# Tuning a minibinder against an acyl carrier protein

The starting design is a helical, 91-residue minibinder set against an acyl carrier protein from Clostridia.

Target sequence: MVGIKGVIQLPESIFAKIKPVLEEQFIFEGELTLKTRFLEDLGADSLDIVQLLSDLEDMFDIKMPPEDLVNIQTVGDIVDYIARHTSPAQ

Starting binder: SYSSAEARALRHFPLYSPSALEIYQNMSKEERHRSREERNRMFAEFSEEEKDALEEIIAARLRRLRAAGARDRYARLVFFQYVILKMRRRQ

Here is the predicted structure of the unmutated complex.
């Protein structure tokens, strides 16, 4: 789980930050997990996705151009994307 | 000129309006949920002819936005409309 503190953002840390955003945006049964699918499980459409991406860009201070996101299907996929595009600690 | 399928697709899929995102942002969580369910139900009821028409309309809009270099929220919205439509049709 944790390698070198402050150098690597772990998927669990990013997920913990994203989870409340998704819980505010969607109504769903059961527990949100990294395997939860945006389209099939949450019923997300383009309006939901654009709003979510705007919120995540602001939260993580990154850019998420839509071309980078064509293959994202699950919460875990977007967590992995953010992990790759968020600078490790200085 | 729009065919009957194109007219029905446009009437039932209002995501193309520049104001759609502002309207969405002003909805409550419950209103967003009901709106989402309605949009998904309407899409599921489209014939293949209506889905073809919708895809052509979205693709044409995406091409124009890309040619103009548009990177705003509307251009992003149209991009995801296209991607999600293609994903749903692949089944």
């Amino acid at each position: 789980m944790v390698g070198i503190k402050g150098v690597i953002q772990l998927p669990e840390s990013i997920f913990a930050k994203i989870k409340p955003v998704l819980e505010e945006q969607f109504i769903f049964e059961g527990e949100l997990t990294l395997k939860t699918r945006f389209l099939e499980d949450l019923g997300a459409d383009s309006l939901d996705i654009v709003q979510l991406l705007s919120d995540l860009e602001d939260m993580f201070d990154i850019k998420m151009p839509p071309e980078d996101l064509v293959n994202i299907q699950t919460v875990g996929d977007i967590v992995d994307y953010i992990a790759r595009h968020t600078s490790p600690a200085q | 000129s729009y065919s009957s399928a194109e007219a029905r697709a446009l009437r039932h899929f209002p995501l193309y309006s520049p104001s759609a995102l502002e309207i969405y942002q002003n909805m409550s969580k419950e209103e967003r949920h009901r709106s989402r369910e309605e949009r998904n139900r309407m899409f599921a009821e489209f014939s293949e002819e209506e889905k073809d028409a919708l895809e052509e309309i979205i693709a044409a809009r995406l091409r124009r936005l890309r040619a103009a270099g548009a990177r705003d929220r509307y251009a992003r919205l149209v991009f995801f409309q296209y991607v999600i439509l293609k994903m749903r049709r692949r089944q």

The binder's fifth helix lays Leu77, Phe79, Phe80 and Ile84 across a largely nonpolar surface that includes target Leu47, Ile49, Val50 and Pro66. From the second helix, Leu21 and Tyr24 also meet target Leu47. Around them, binder Arg36, Arg39 and Arg76 form salt bridges with target Asp48, Asp45 and Glu57, respectively.

All structures and binding outcomes here are computed, and none has been measured. Each round mutates the parent sequence, meaning the best design so far.

## Round 1: H33I+R39N+F79S

Problem: What happens when H33I, R39N and F79S come together?

Solution: Predicted binding is weaker. Asn39 reduces the salt bridge with target Asp45 to a hydrogen bond and leaves target Leu47. Ser79 keeps target Pro66 but loses Glu67 and Val70, while Ile33 still meets target Ile27. Either shortened side chain could be responsible.

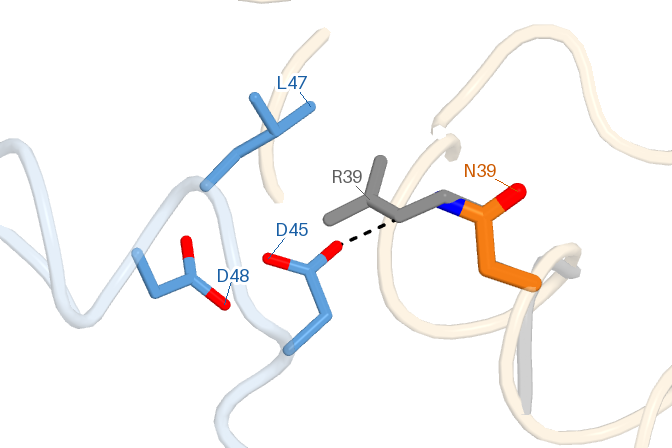
R39N beside target Asp45, Leu47 and Asp48, with the old side chain gray, the new one orange and target residues blue. Only one of the repeated predictions is pictured each time, with dashes for its possible hydrogen bonds; the text counts only contacts that most of the models share.

## Round 2: N40R+F79L+V83N

Problem: How does the binder take N40R+F79L+V83N?

Solution: The modelled interface deteriorates. Arg40 lacks the hydrogen bond that asparagine makes to the backbone of target Gly43, a plausible cause. Leu79 retains phenylalanine's partners, and Asn83 moves closer to target Val70.

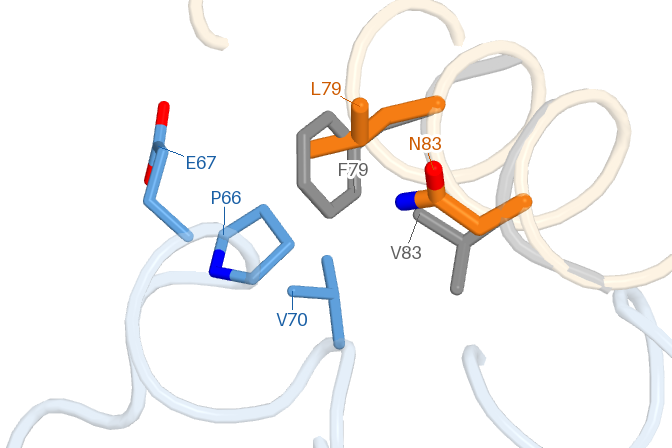
F79L and V83N with target Pro66, Glu67 and Val70.

## Round 3: H33D+E37L+F43Y

Problem: What does H33D+E37L+F43Y do in the third helix?

Solution: The combination is predicted to be tolerated, without gain. Asp33 rests against target Ile27 as histidine does, and binder positions 37 and 43 have no lasting contact before or after. The parent sequence stays.

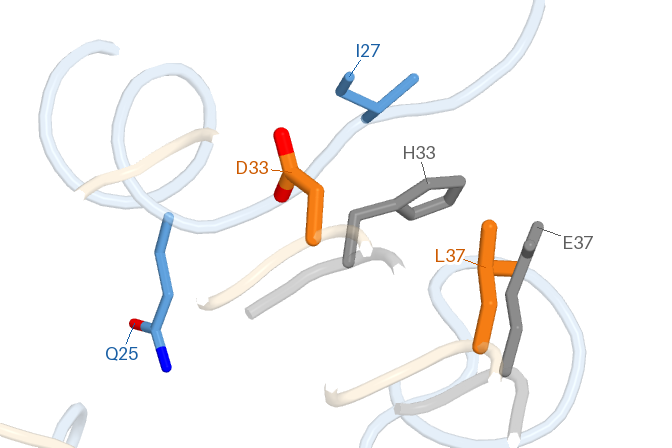
H33D and E37L with target Gln25 and Ile27.

## Round 4: Y16F

Problem: Does removing a hydroxyl with Y16F matter?

Solution: Predicted binding is essentially unchanged, and the mutation is not kept. Neither ring at this binder loop position engages the target consistently, so the hydroxyl appears to count for little.

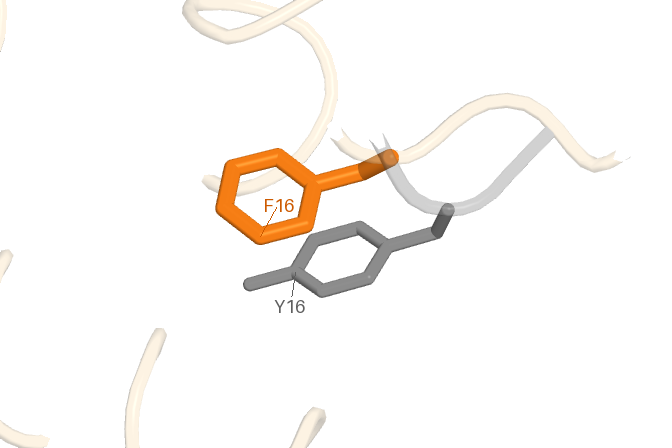
Y16F, with no target residue near enough to draw.

## Round 5: M87R

Problem: What follows when M87R puts a charge late in the fifth helix?

Solution: M87R is expected to enhance affinity and joins the parent sequence. Arginine preserves methionine's contact with target Leu39 and adds a hydrogen bond to the backbone of target Ile72. Its long stem seems to do methionine's job while its polar tip supplies an extra anchor.

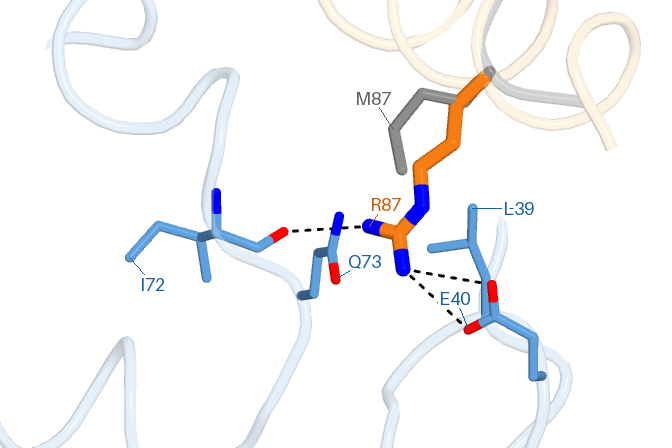
M87R with target Leu39, Glu40, Ile72 and Gln73.

## Round 6: R66K

Problem: How does R66K, one positive residue for another, fare?

Solution: The modelled interface holds level, and Arg66 stays. Although it pairs with target Glu67 in the starting model, it has no stable contact in the current parent sequence. Lysine makes none either.

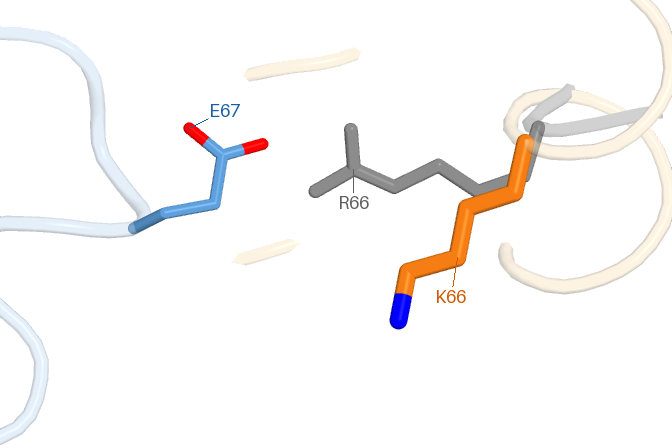
R66K with target Glu67.

## Round 7: R87K

Problem: What does the same swap do as R87K?

Solution: It is predicted to be tolerated, with no advantage, so Arg87 remains. Lysine still lies against target Leu39 and bonds to the target backbone at Val70 instead of Ile72. Either long, positive donor seems to serve.

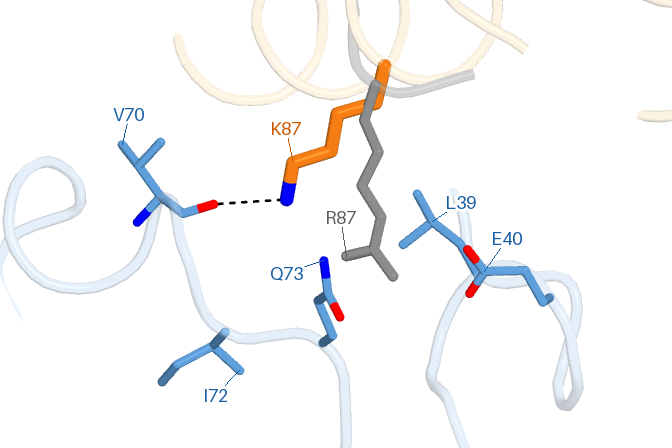
R87K with target Leu39, Val70 and Ile72.

## Round 8: R36M

Problem: What comes of exchanging charge for a nonpolar chain with R36M?

Solution: R36M is expected to reduce affinity. Arg36 bridges to target Asp48, bonds to the backbone of target Gln25 and leans on target Phe26 and Gly43. Methionine retains only the Gly43 contact, suggesting that this site depends on arginine's charged, hydrogen-bonding head.

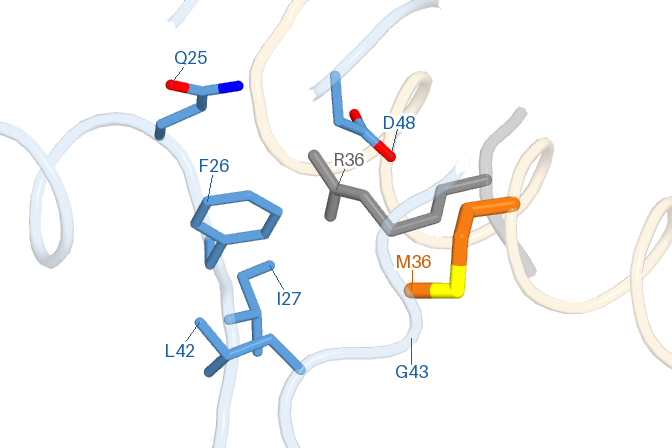
R36M with target Gln25, Phe26, Gly43 and Asp48.

## Round 9: R66H+R76N+F79Y

Problem: Where does R66H+R76N+F79Y leave the design?

Solution: It is expected to be a weaker binder. Asn76 touches target Pro66 but gives up arginine's links to the target: the Glu57 salt bridge, the Met64 backbone bond and the Val50 contact. Tyr79 loses target Glu67 and Val70, and position 66 remains unengaged. The effects at 76 and 79 cannot be separated.

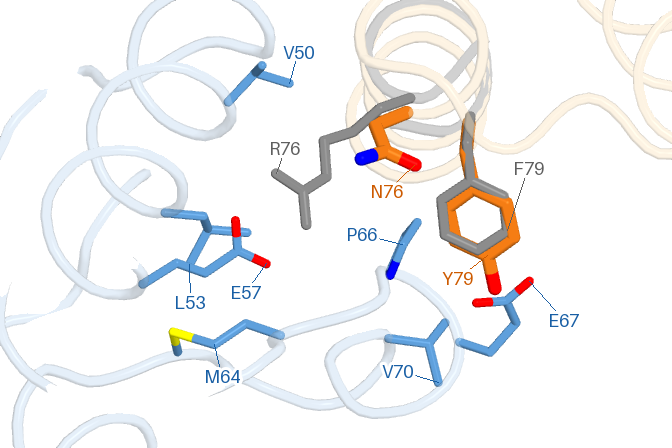
R76N and F79Y with target Glu57, Met64, Pro66 and Val70.

## Round 10: L21E+F79Y+I84Y

Problem: How does L21E+F79Y+I84Y affect the fit?

Solution: Predicted binding is far weaker. Glu21 loses target Val50 and only grazes Leu47, and a charge probably suits that greasy patch poorly. Tyr79 bonds to the backbone of target Val70 but leaves Pro66 and Glu67, while the bulkier Tyr84 trades target Ser46 for Ala44 and Ile49. All may contribute.

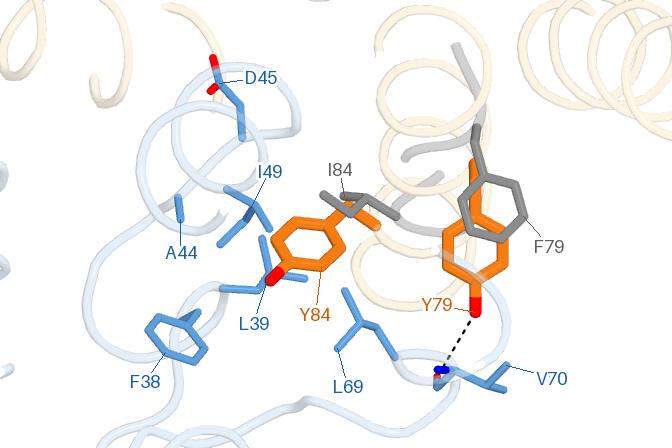
I84Y and F79Y with target Leu39, Ala44, Ile49 and Val70.

## Round 11: Y24S+K29S+R71N

Problem: What is the effect of Y24S+K29S+R71N?

Solution: The set is predicted to be damaging. Ser24 cannot reproduce tyrosine's spread over target Leu47, Asp48 and Gln51, or its hydrogen bond to Asp48. Ser29 lets go of target Glu23, Glu24 and Ile27, and Asn71 drops the salt bridge to target Glu67. Lost reach is a likely common thread.

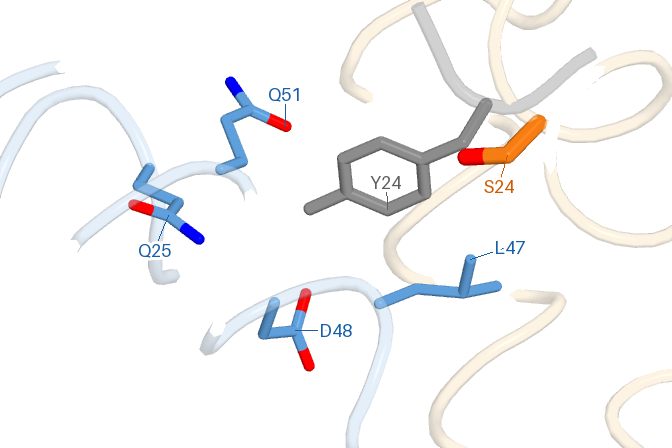
Y24S with target Gln25, Leu47, Asp48 and Gln51.

## Round 12: N40Q+L77R+R87L

Problem: How does N40Q+L77R+R87L compare with the parent sequence?

Solution: The modelled interface deteriorates sharply. Arg77 keeps target Val50 but loses Ser46 and Leu47, bringing charge to a mostly nonpolar spot. Leu87 cannot bond to the backbone of target Ile72 and scarcely reaches Leu39. Gln40 preserves the bond to target Gly43, making it the least likely culprit.

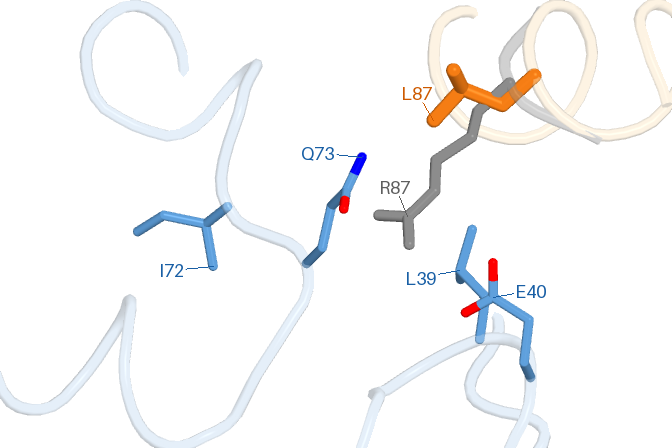
R87L with target Leu39, Glu40, Ile72 and Gln73.

## Round 13: Y16F+Q25E+Q81D

Problem: What happens when Y16F returns alongside Q25E and Q81D?

Solution: Predicted binding is stronger, and all three enter the parent sequence. Asp81 adds a hydrogen bond to target Ser46, which glutamine only touches, and Phe16 now meets target Leu47. Glu25 loses the bond to target Gln51, while binder Tyr24 gains one to target Gln25.

A carboxylate is a good acceptor for a serine hydroxyl, and Y16F alone is neutral in round 4. That makes Asp81 an appealing explanation, though no variant isolates it.

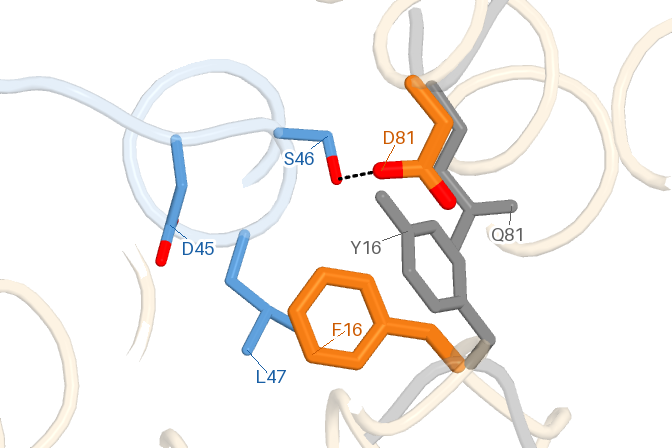
Q81D and Y16F with target Asp45, Ser46 and Leu47.

## Round 14: K51A

Problem: Does K51A in the fourth helix make a difference?

Solution: Expected affinity is about the same, and Lys51 is retained. Neither lysine nor alanine holds a contact with the target here.

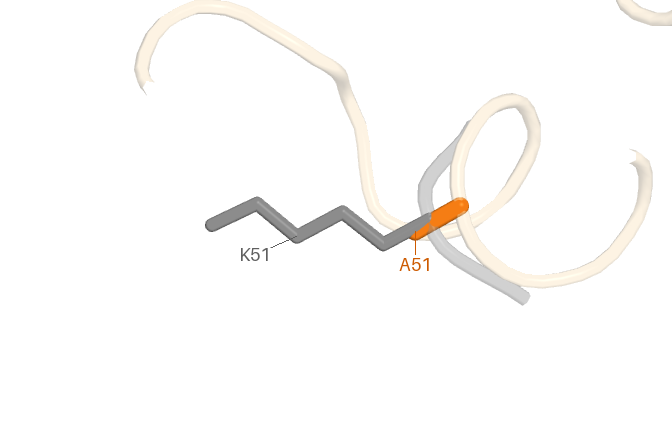
K51A, with no target residue close enough to show.

## Round 15: F16Q+F79H+F80L

Problem: What results from replacing phenylalanines through F16Q+F79H+F80L?

Solution: This is expected to reduce affinity. Gln16 leaves target Leu47, His79 exchanges target Val70 for Glu67, and Leu80 exchanges target Leu69 for Val50. Many contacts survive, so the cost may lie in offering less nonpolar surface.

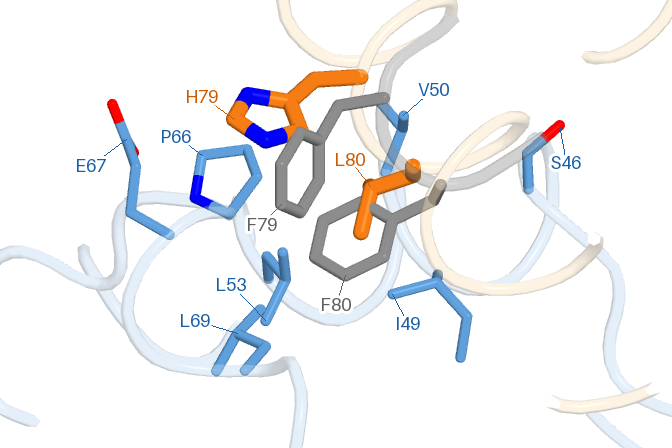
F80L and F79H with target Ile49, Val50, Pro66, Glu67 and Leu69.

## Round 16: F16S

Problem: How does the binder loop respond to F16S?

Solution: Serine is predicted to be tolerated, though Phe16 stays. The contact with target Leu47 disappears, and Ser16 merely brushes target Ser46. The ring therefore looks dispensable, which points to binder positions 79 and 80 in round 15.

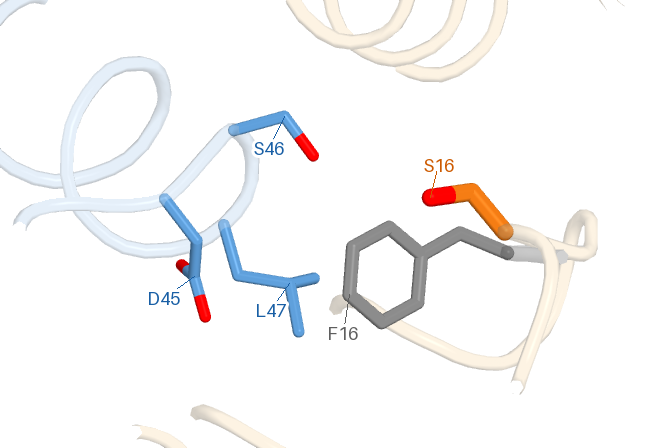
F16S with target Asp45, Ser46 and Leu47.

## Round 17: L77A+F79M+F80Y

Problem: What does L77A+F79M+F80Y do to the fifth helix's fit?

Solution: The design is expected to be a much weaker binder. Ala77 loses target Leu47 and hardly reaches Ser46 or Val50, probably leaving a gap. Met79 loses target Val70, and Tyr80 brings a hydroxyl into nonpolar surroundings while swapping target Leu69 for Val50. Binder Arg36 and Arg88 also lose bonds to the target backbone.

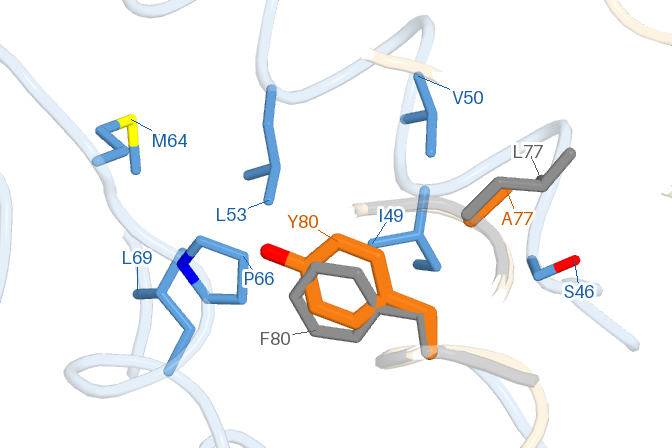
F80Y and L77A with target Ser46, Ile49, Val50, Leu53 and Leu69.

## Round 18: F16Y+N40H+L77F

Problem: How does the interface handle F16Y+N40H+L77F?

Solution: The trio is predicted to be severely damaging. Phe77 and binder Leu21 both lose target Val50, hinting that the larger ring disturbs the fit. His40 forfeits the backbone bond to target Gly43, and Tyr16 comes away from target Leu47.

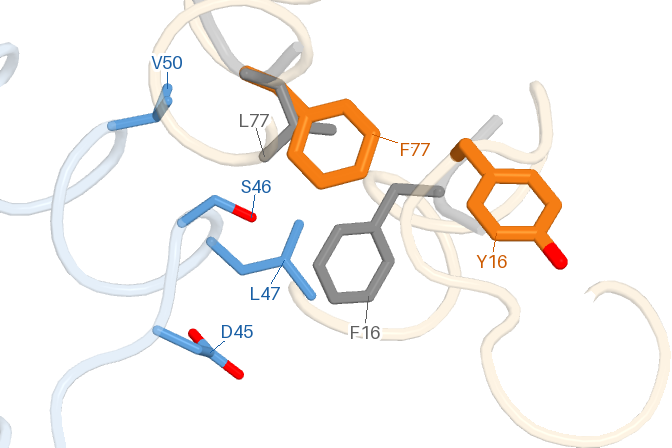
L77F and F16Y with target Ser46, Leu47 and Val50.

## Round 19: F16Y

Problem: What does F16Y do by itself?

Solution: Predicted binding holds steady, so the parent sequence stands. Tyr16 keeps target Leu47 and adds a hydrogen bond to target Asp45, with no evident benefit. The decline in round 18 thus more likely comes from N40H, L77F or both.

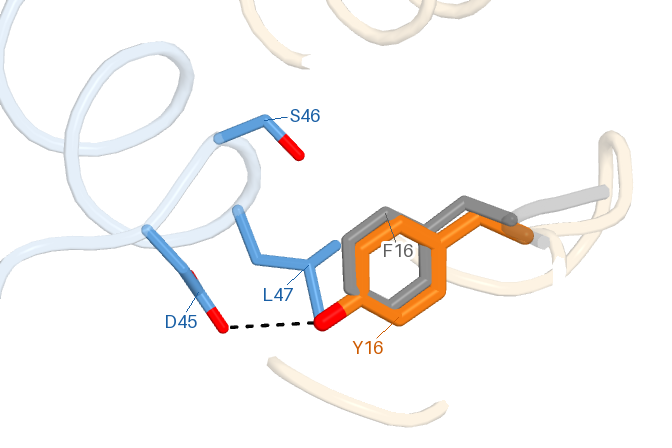
F16Y with target Asp45, Ser46 and Leu47.

## The resulting design: Y16F+Q25E+Q81D+M87R

The best design combines rounds 5 and 13. It has a confidently modelled interface and is expected to be a stronger binder than the start.

Final binder: SYSSAEARALRHFPLFSPSALEIYENMSKEERHRSREERNRMFAEFSEEEKDALEEIIAARLRRLRAAGARDRYARLVFFDYVILKRRRRQ

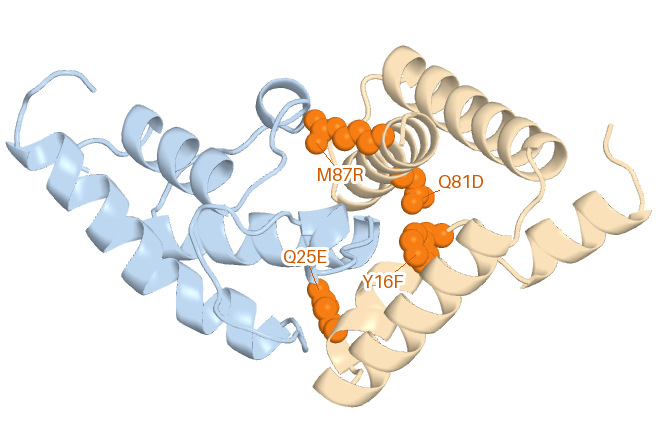
The whole final complex, with the target pale blue, the binder pale orange and side chains that differ from the start as orange spheres.

## What this target wants

The predictions favor a nonpolar core, with binder Leu21, Leu77, Phe79, Phe80 and Ile84 covering the target from Leu39 and Leu47 across to Pro66 and Val70. Medium-sized leucine looks especially suitable at 77: every variant with arginine, alanine or phenylalanine there fares far worse, though each carries other mutations.

Around that core, they favor polar side chains that reach specific partners. Single mutations support binder Arg36 against target Asp48, and arginine or lysine at 87 against the target backbone. Combined mutations suggest keeping binder Tyr24 for target Asp48, Arg76 for target Glu57, an amide at 40 for target Gly43, and Asp81 for target Ser46.

Binder positions 16, 51 and 66 appear permissive. The changes to avoid, by these predictions, are adding charge to the core, markedly resizing its side chains, and stripping away the polar groups that anchor its rim.